The starting design is a 92-residue helical minibinder set against a LytTr DNA-binding domain-containing protein from Cohnella.

Target sequence: MQLPLLNSEGVIRWVDGQDILYLQTDGSGDVTLFAYDETYKAISTVKELFRLLEPAGFVRVDRGTVVNPSRIDSFDPLLNVARIRTSESIILISVPERMLGILKLFGTGGE

Starting design: KKKKKKKKKKKKKKKKMNEAVELLKKQLKINIEIDDLIRDSGKSGSGEKEIEELREIEEELQEEFQEVSKDLNQDEKKELLKVILKFILKNQ

Here is the predicted structure of the unmutated complex.
């Protein structure tokens, strides 16, 4: 479950997929993968990355976003967001209402 | 004269890229073996010595890869990633 990715210094590193919190396309169409205290860049599409990460439990919540449900900190069902904790902040990921049930099944959002 | 120098530089660049790709493939194989051993031994505790031996090999390969790849520019590194990710996707 190791992926070869570019770190912020442009160096190729093998990264454990379990360390990835979520990935998302940016405004240029590039894909960024977010870990707890690092970011990585991929050359692959969201579809290709999802194919690699799906066996590890990742869920594609929209065209440009794939999340690791085991890394979701909490949910807000009124705003339809998943909260993901990083070293610097809490990230809010908009999720379709249909996906909230699936994400809660794999996450700890029971409270 | 100019053609010969250009051809030699191009051949050296291809050889370096090929070395980098082969190192990445070796690292992939080692990482898969480690993952398999962890999955199989995580319930029984067996295989810890074999896992440690593979981690040492992986560390040596990573050092070798960094040495081979240190002179590659960012476009060449991106090409490496494209090749290895396609390889991973095919073997999944």
């Amino acid at each position: 479950m190791q992926l070869p990715l570019l770190n912020s210094e442009g160096v190729i590193r093998w990264v454990d997929g379990q360390d990835i919190l979520y990935l998302q396309t940016d405004g240029s169409g590039d894909v960024t993968l977010f870990a707890y205290d690092e970011t990585y860049k991929a050359i692959s599409t969201v579809k290709e990355l999802f194919r690699l990460l799906e066996p590890a439990g990742f869920v594609r919540v929209d065209r440009g976003t794939v999340v690791n449900p085991s890394r979701i900190d909490s949910f807000d069902p009124l705003l339809n967001v998943a909260r993901i904790r990083t070293s610097e902040s809490i990230i809010l990921i908009s999720v379709p209402e249909r996906m909230l049930g699936i994400l809660k099944l794999f996450g700890t959002g029971g409270e | 004269k100019k053609k010969k120098k250009k051809k030699k530089k191009k051949k050296k660049k291809k050889k370096k890229m090929n070395e980098a790709v082969e190192l990445l493939k070796k690292q992939l194989k080692i990482n898969i073996e480690i993952d398999d051993l962890i999955r199989d031994s995580g319930k029984s505790g067996s295989g810890e010595k074999e896992i440690e031996e593979l981690r040492e090999i992986e560390e040596e390969l990573q050092e070798e890869f960094q040495e081979v790849s240190k002179d590659l520019n960012q476009d060449e590194k991106k090409e490496l990633l494209k090749v290895i990710l396609k390889f991973i996707l095919k073997n999944q």

Binder helix 1 surrounds target Trp14 with Leu24, Gln27 and Leu28, while Phe65 and Gln66 of helix 2 meet target Ile12. Helix 3 covers the most ground. Its Leu81 sits among target Pro4, Leu6, Ile12 and Ile43, and its far end reaches the target helix bearing Glu48 and Leu52. All structures here are computed, and the effects come from interface scores, not experiments. Each trial is compared with the parent sequence, the best design up to that point.

## Trial 1

L28A, F65Y and Q66R leave predicted affinity about the same, and the starting design remains the parent sequence. The smaller Ala28 still touches target Trp14, and Tyr65 rests on target Ile12 as phenylalanine does. Arg66 gives up a hydrogen bond to the target Ile12 backbone and brings a like charge near target Arg13, yet the set carries no clear cost.

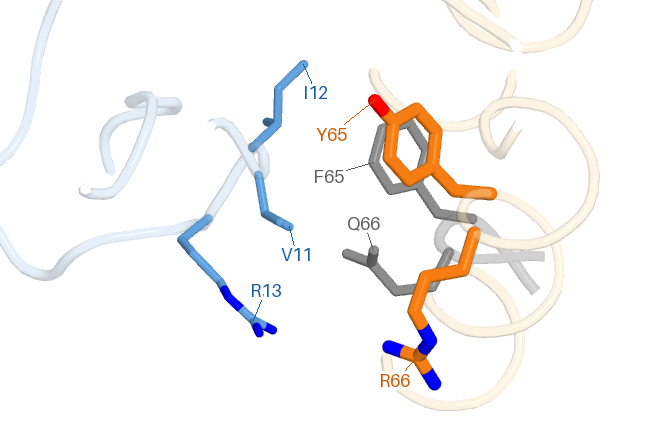
Q66R and F65Y near target Val11, Ile12 and Arg13, with old side chains gray, new ones orange and target residues blue. Here and below, any dashes link polar atoms that lie close in one sampled model; the description keeps to bonds found in a majority of the models.

## Trial 2

Q27V, L81I and I88V are expected to hurt greatly. Val27 cannot keep glutamine's hydrogen bond to target Trp14. Ile81 gains target Leu5 but loses Ile43, and the shorter Val88 leaves target Pro4 and Trp14 for Leu52. A looser hold on the tryptophan is one likely cause.

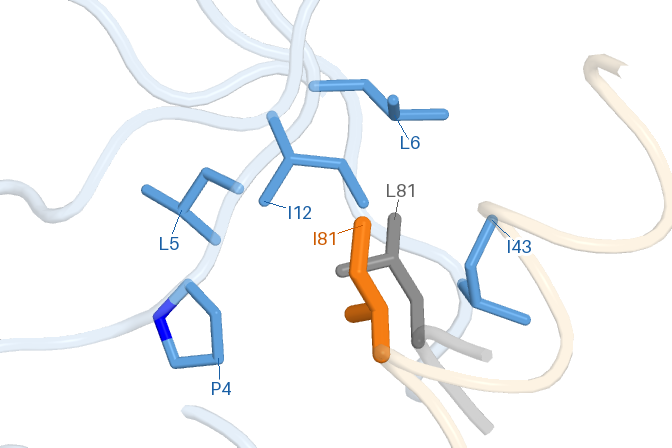
L81I among target Pro4, Leu5, Leu6, Ile12 and Ile43.

## Trial 3

With Q27H, L81M and L85F, predicted affinity decreases. His27 preserves the hydrogen bond to target Trp14, Met81 keeps leucine's partners, and Phe85 reaches beyond target Pro4 to Ser44, Leu49 and Leu52. Binder Ile88, however, comes off target Trp14. The bulky ring may disturb the packing one helical turn away, outweighing its added contacts.

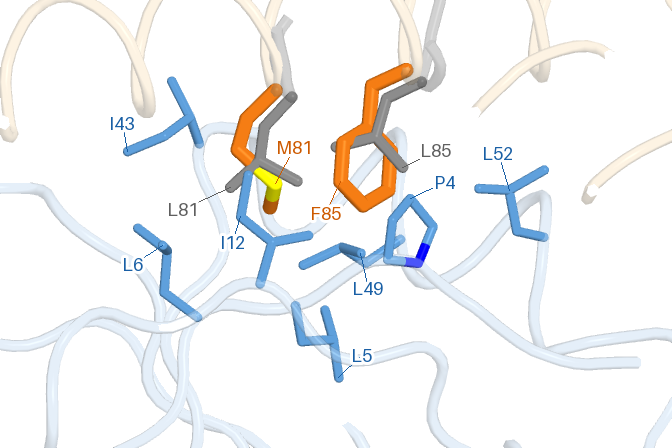
L81M and L85F with target Pro4, Leu6, Ile12, Ile43, Leu49 and Leu52.

## Trial 4

N31H, K77M and K78R are expected to enhance affinity, and all three enter the parent sequence. His31 keeps asparagine's contact with target Gln2 and adds Trp14. Met77 trades a hydrogen bond to the target Gly10 backbone for nonpolar contact spanning target Val11 and Ile12. Arg78 still lies against target Ile43, but also forms a salt bridge with target Asp30, plausibly through its longer reach. Any of these could contribute.

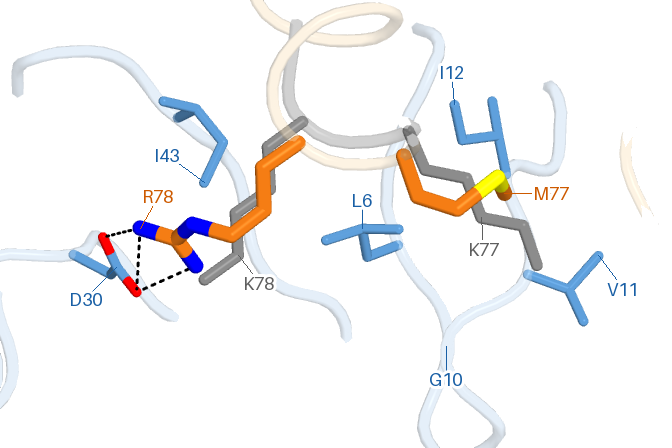
K77M and K78R with target Gly10, Val11, Ile12, Asp30 and Ile43.

## Trial 5

The design with H31S, L85F and L89N is inferior by the score. Ser31 loses target Trp14 and only grazes Gln2, while polar Asn89 retains little of leucine's contact with target Glu48 and Leu52. Phe85 again gains neighbours as binder Ile88 leaves target Trp14. Thinner packing on both helices probably accounts for the decline.

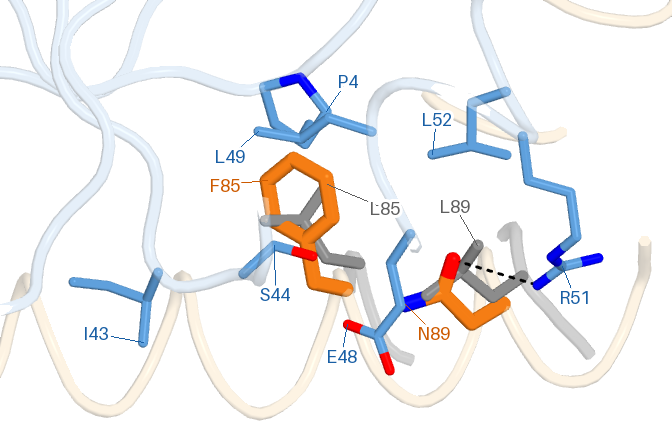
L85F and L89N with target Pro4, Ser44, Glu48, Leu49 and Leu52.

## Trial 6

After E58L, F65M and R78V, predicted affinity decreases sharply. Val78 keeps target Ile43 but has no charge to pair with Asp30. Met65 lacks phenylalanine's steady contact with target Ile12, and Leu58 loses an already marginal touch on target Trp14. Binder Ile84 and Ile88 also leave that tryptophan, so the damage seems to involve both charge and packing.

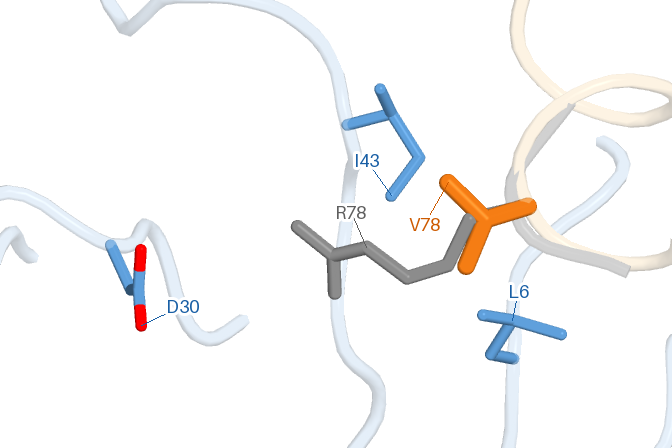
R78V beside target Leu6, Asp30 and Ile43.

## Trial 7

L24I, R78L and L81Q together are expected to reduce affinity greatly. Ile24 stays on target Trp14. Gln81 replaces a purely nonpolar side chain and hydrogen-bonds to the target backbone at Pro4, Lys41 and Ile43. Leu78 lies against target Leu6 and Ile43 but forfeits the salt bridge, and binder Ile84 slips off target Trp14. The missing bridge, shared with trial 6, is a reasonable suspect.

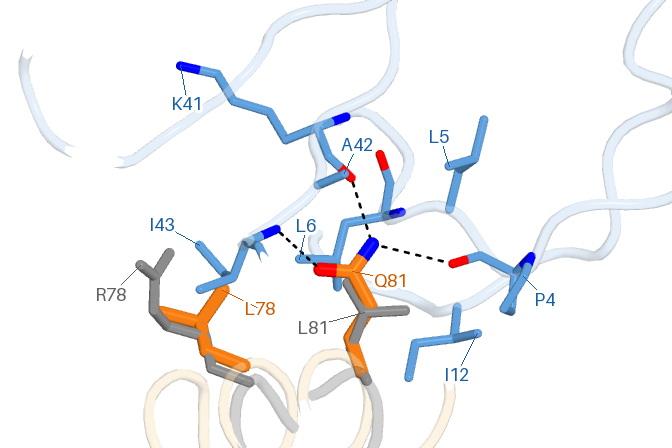
L81Q and R78L with target Pro4, Leu6, Ile12, Lys41, Ala42 and Ile43.

## Trial 8

The combination of L28I, H31F and M77Q is expected to hurt. Ile28 and Phe31 keep the partners of the residues they replace, whereas Gln77 holds target Ile12 but loses Val11. This nonpolar patch may suit methionine better than an amide, though gains and losses elsewhere blur the explanation.

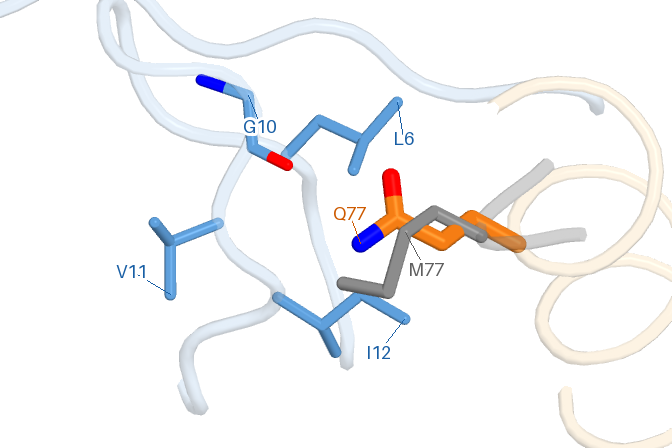
M77Q near target Leu6, Gly10, Val11 and Ile12.

## Trial 9

L24F, L28I and L89M give a design that is far inferior by the score. In the parent sequence, Leu24 and Leu28 flank target Trp14, and Leu89 rests on target Glu48 and Leu52. The variant cannot be placed reliably on the target, so no new contacts are available to explain the result.

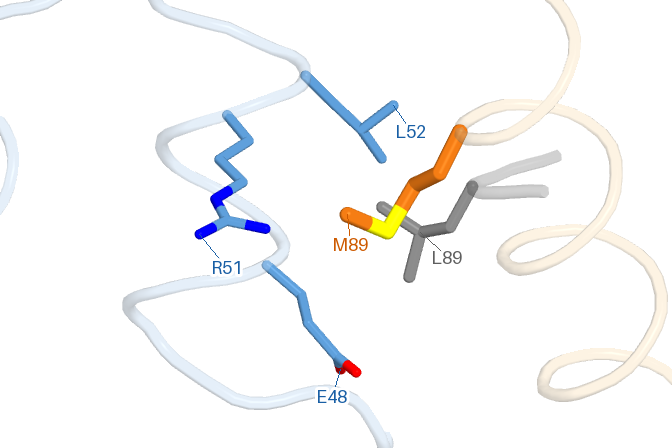
L89M with target Glu48, Arg51 and Leu52.

## Trial 10

Q27Y and R78A bring a large decrease in predicted affinity. The binder's position is again too uncertain to interpret. Alanine cannot supply arginine's salt bridge to target Asp30, and tyrosine may not fit where Gln27 hydrogen-bonds to target Trp14, but these explanations rest on chemistry alone.

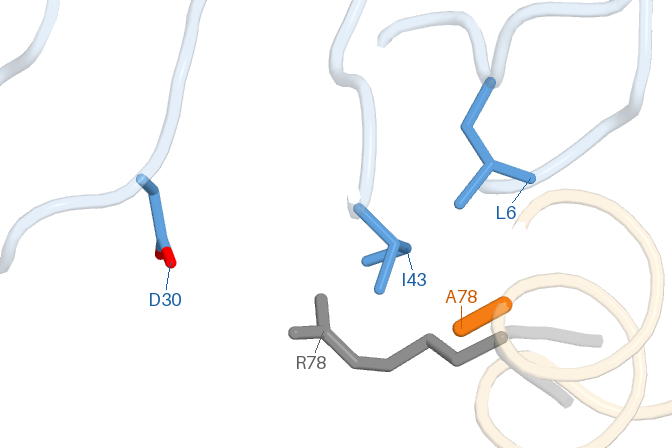
R78A with target Leu6, Asp30 and Ile43.

## Trial 11

R78K and I84V are expected to reduce affinity. Lys78 keeps the positive charge and the contact with target Ile43, yet makes no bridge to Asp30. Val84, one carbon smaller than isoleucine, loses target Trp14 and only brushes Pro4. Both changes are conservative, which suggests that reach and shape matter here as well as chemical class.

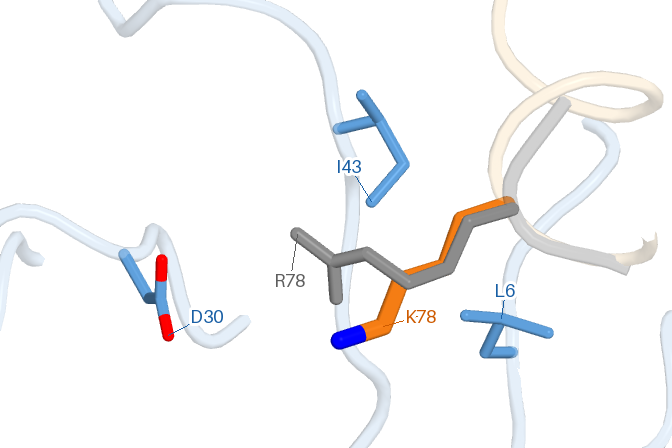
R78K next to target Leu6, Asp30 and Ile43.

## Trial 12

With D35E and L81Q, predicted affinity increases, and both changes join the parent sequence. Asp35 scarcely reaches the start of the target chain, whereas the longer Glu35 hydrogen-bonds to the backbone of target Met1 and Gln2. Gln81 makes hydrogen bonds that leucine's side chain cannot, to the backbone of target Pro4 and Ile43, while fitting against target Leu6, Ile12 and Ala42.

A site lined with nonpolar side chains can thus accommodate an amide if backbone groups are there to pair with it. The credit cannot be divided between the two changes, but the result suggests that L81Q was not by itself the problem in trial 7.

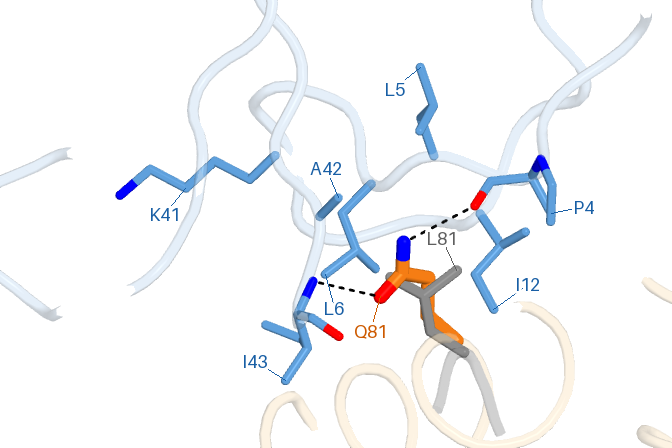
L81Q among target Pro4, Leu6, Ile12, Ala42 and Ile43.

## Trial 13

Q81N and I88V are expected to hurt severely. Asn81 carries the same amide on a shorter stem and loses the backbone hydrogen bonds, touching only target Ala42 and Ile43. The binder shifts, and its Val88, Leu24 and Gln27 all lose target Trp14. Either shortening could be responsible, and Val88 also fails to reach that tryptophan in trial 2.

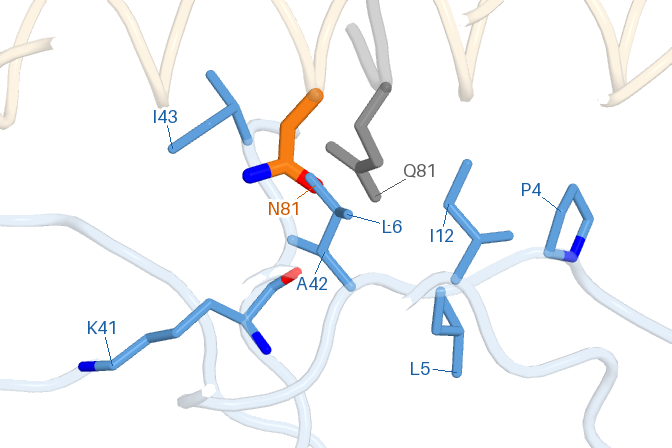
Q81N with target Pro4, Leu6, Ile12, Ala42 and Ile43.

## Trial 14

Q74T and I88M come out about level by the score and are not kept. Neither residue at position 74 engages the target steadily. Met88 loses target Leu52 but retains Pro4 and Trp14. Set beside the valine variants, this suggests that reaching the tryptophan is the more important job at position 88.

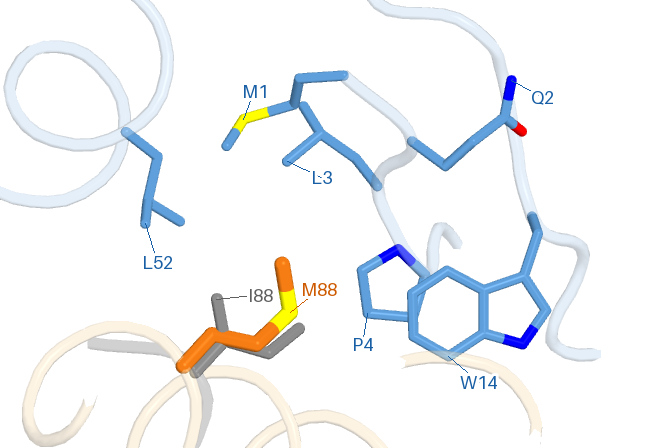
I88M with target Pro4, Trp14 and Leu52.

## Trial 15

N73T and Q74T make no appreciable difference to predicted affinity, so the parent sequence stands. These positions, in a binder loop and at the start of helix 3, have no lasting target contact before or after, which probably explains their tolerance. Binder Met77 loses target Val11 without evident cost, so that contact alone is unlikely to explain trial 8.

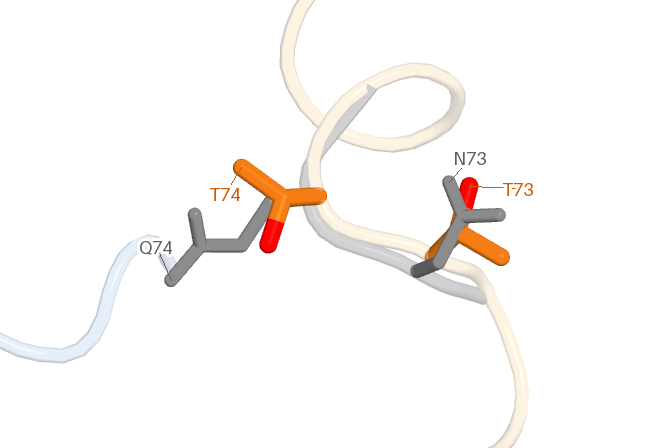
N73T and Q74T, with no target residue near enough to draw.

## Trial 16

D40E, F65Y and Q74T are expected neither to help nor to hurt, and none is carried forward. Positions 40 and 74 remain without stable target partners. Tyr65 touches target Ile12 more lightly than phenylalanine does, but, as in trial 1, the added hydroxyl appears to be tolerated.

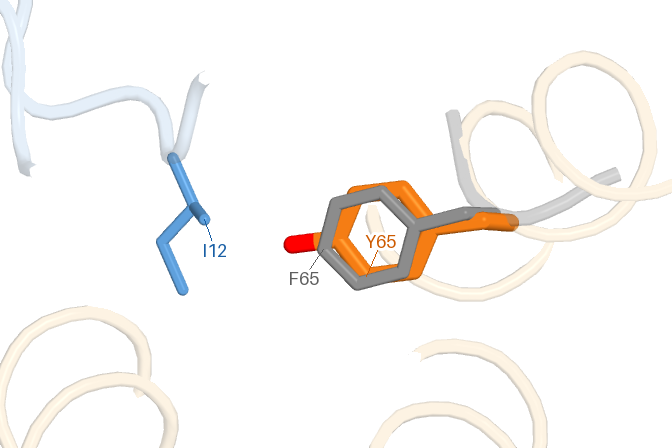
F65Y beside target Ile12.

## Trial 17

With binder changes L28F, E48K and L85I, predicted affinity is essentially unchanged, and the parent sequence is retained. Phe28 stays on target Trp14 and Ile85 on target Pro4, so both seem to do the work of leucine. The charge reversal falls on a part of helix 2 that has no persistent contact with the target.

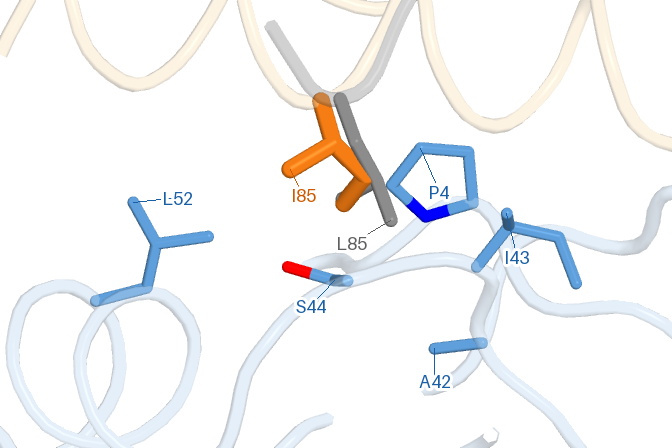
L85I with target Pro4, Ala42, Ile43, Ser44 and Leu52.

## The final design

The best design comes from trial 12 and carries N31H, D35E, K77M, K78R and L81Q. It is far superior to the start by the score, and its interface is predicted with confidence.

Final sequence: KKKKKKKKKKKKKKKKMNEAVELLKKQLKIHIEIEDLIRDSGKSGSGEKEIEELREIEEELQEEFQEVSKDLNQDEMRELQKVILKFILKNQ

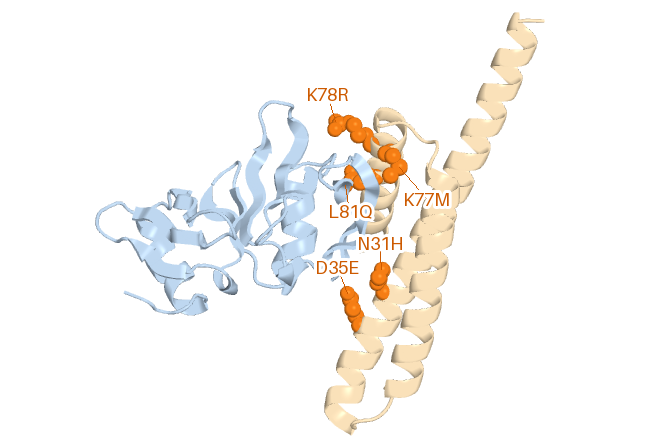
The whole final complex, with the target pale blue, the binder pale orange and the side chains that differ from the start as orange spheres.

## What this target wants from a binder

The predictions favor close packing around target Trp14, Pro4 and Ile12, together with polar side chains long enough to reach their partners. On binder helix 3, that means arginine at 78 for target Asp30, glutamine at 81 for the target backbone, and nonpolar residues at 77, 84, 85, 88 and 89, with isoleucine or methionine at 88. On helix 1, they favor Leu24, Gln27 and His31 around target Trp14, and Glu35 at the start of the target chain. Binder position 28 accepts a range of sizes, 65 accepts phenylalanine or tyrosine, and 40, 48, 73 and 74 appear indifferent to the changes tried.

Because the changes come in groups, each individual preference is an inference. With that caution, the predictions argue against replacing Arg78, even with lysine, against shortening the side chains at 81, 84 or 88, against phenylalanine at 85, and against combinations that pull several binder residues away from target Trp14.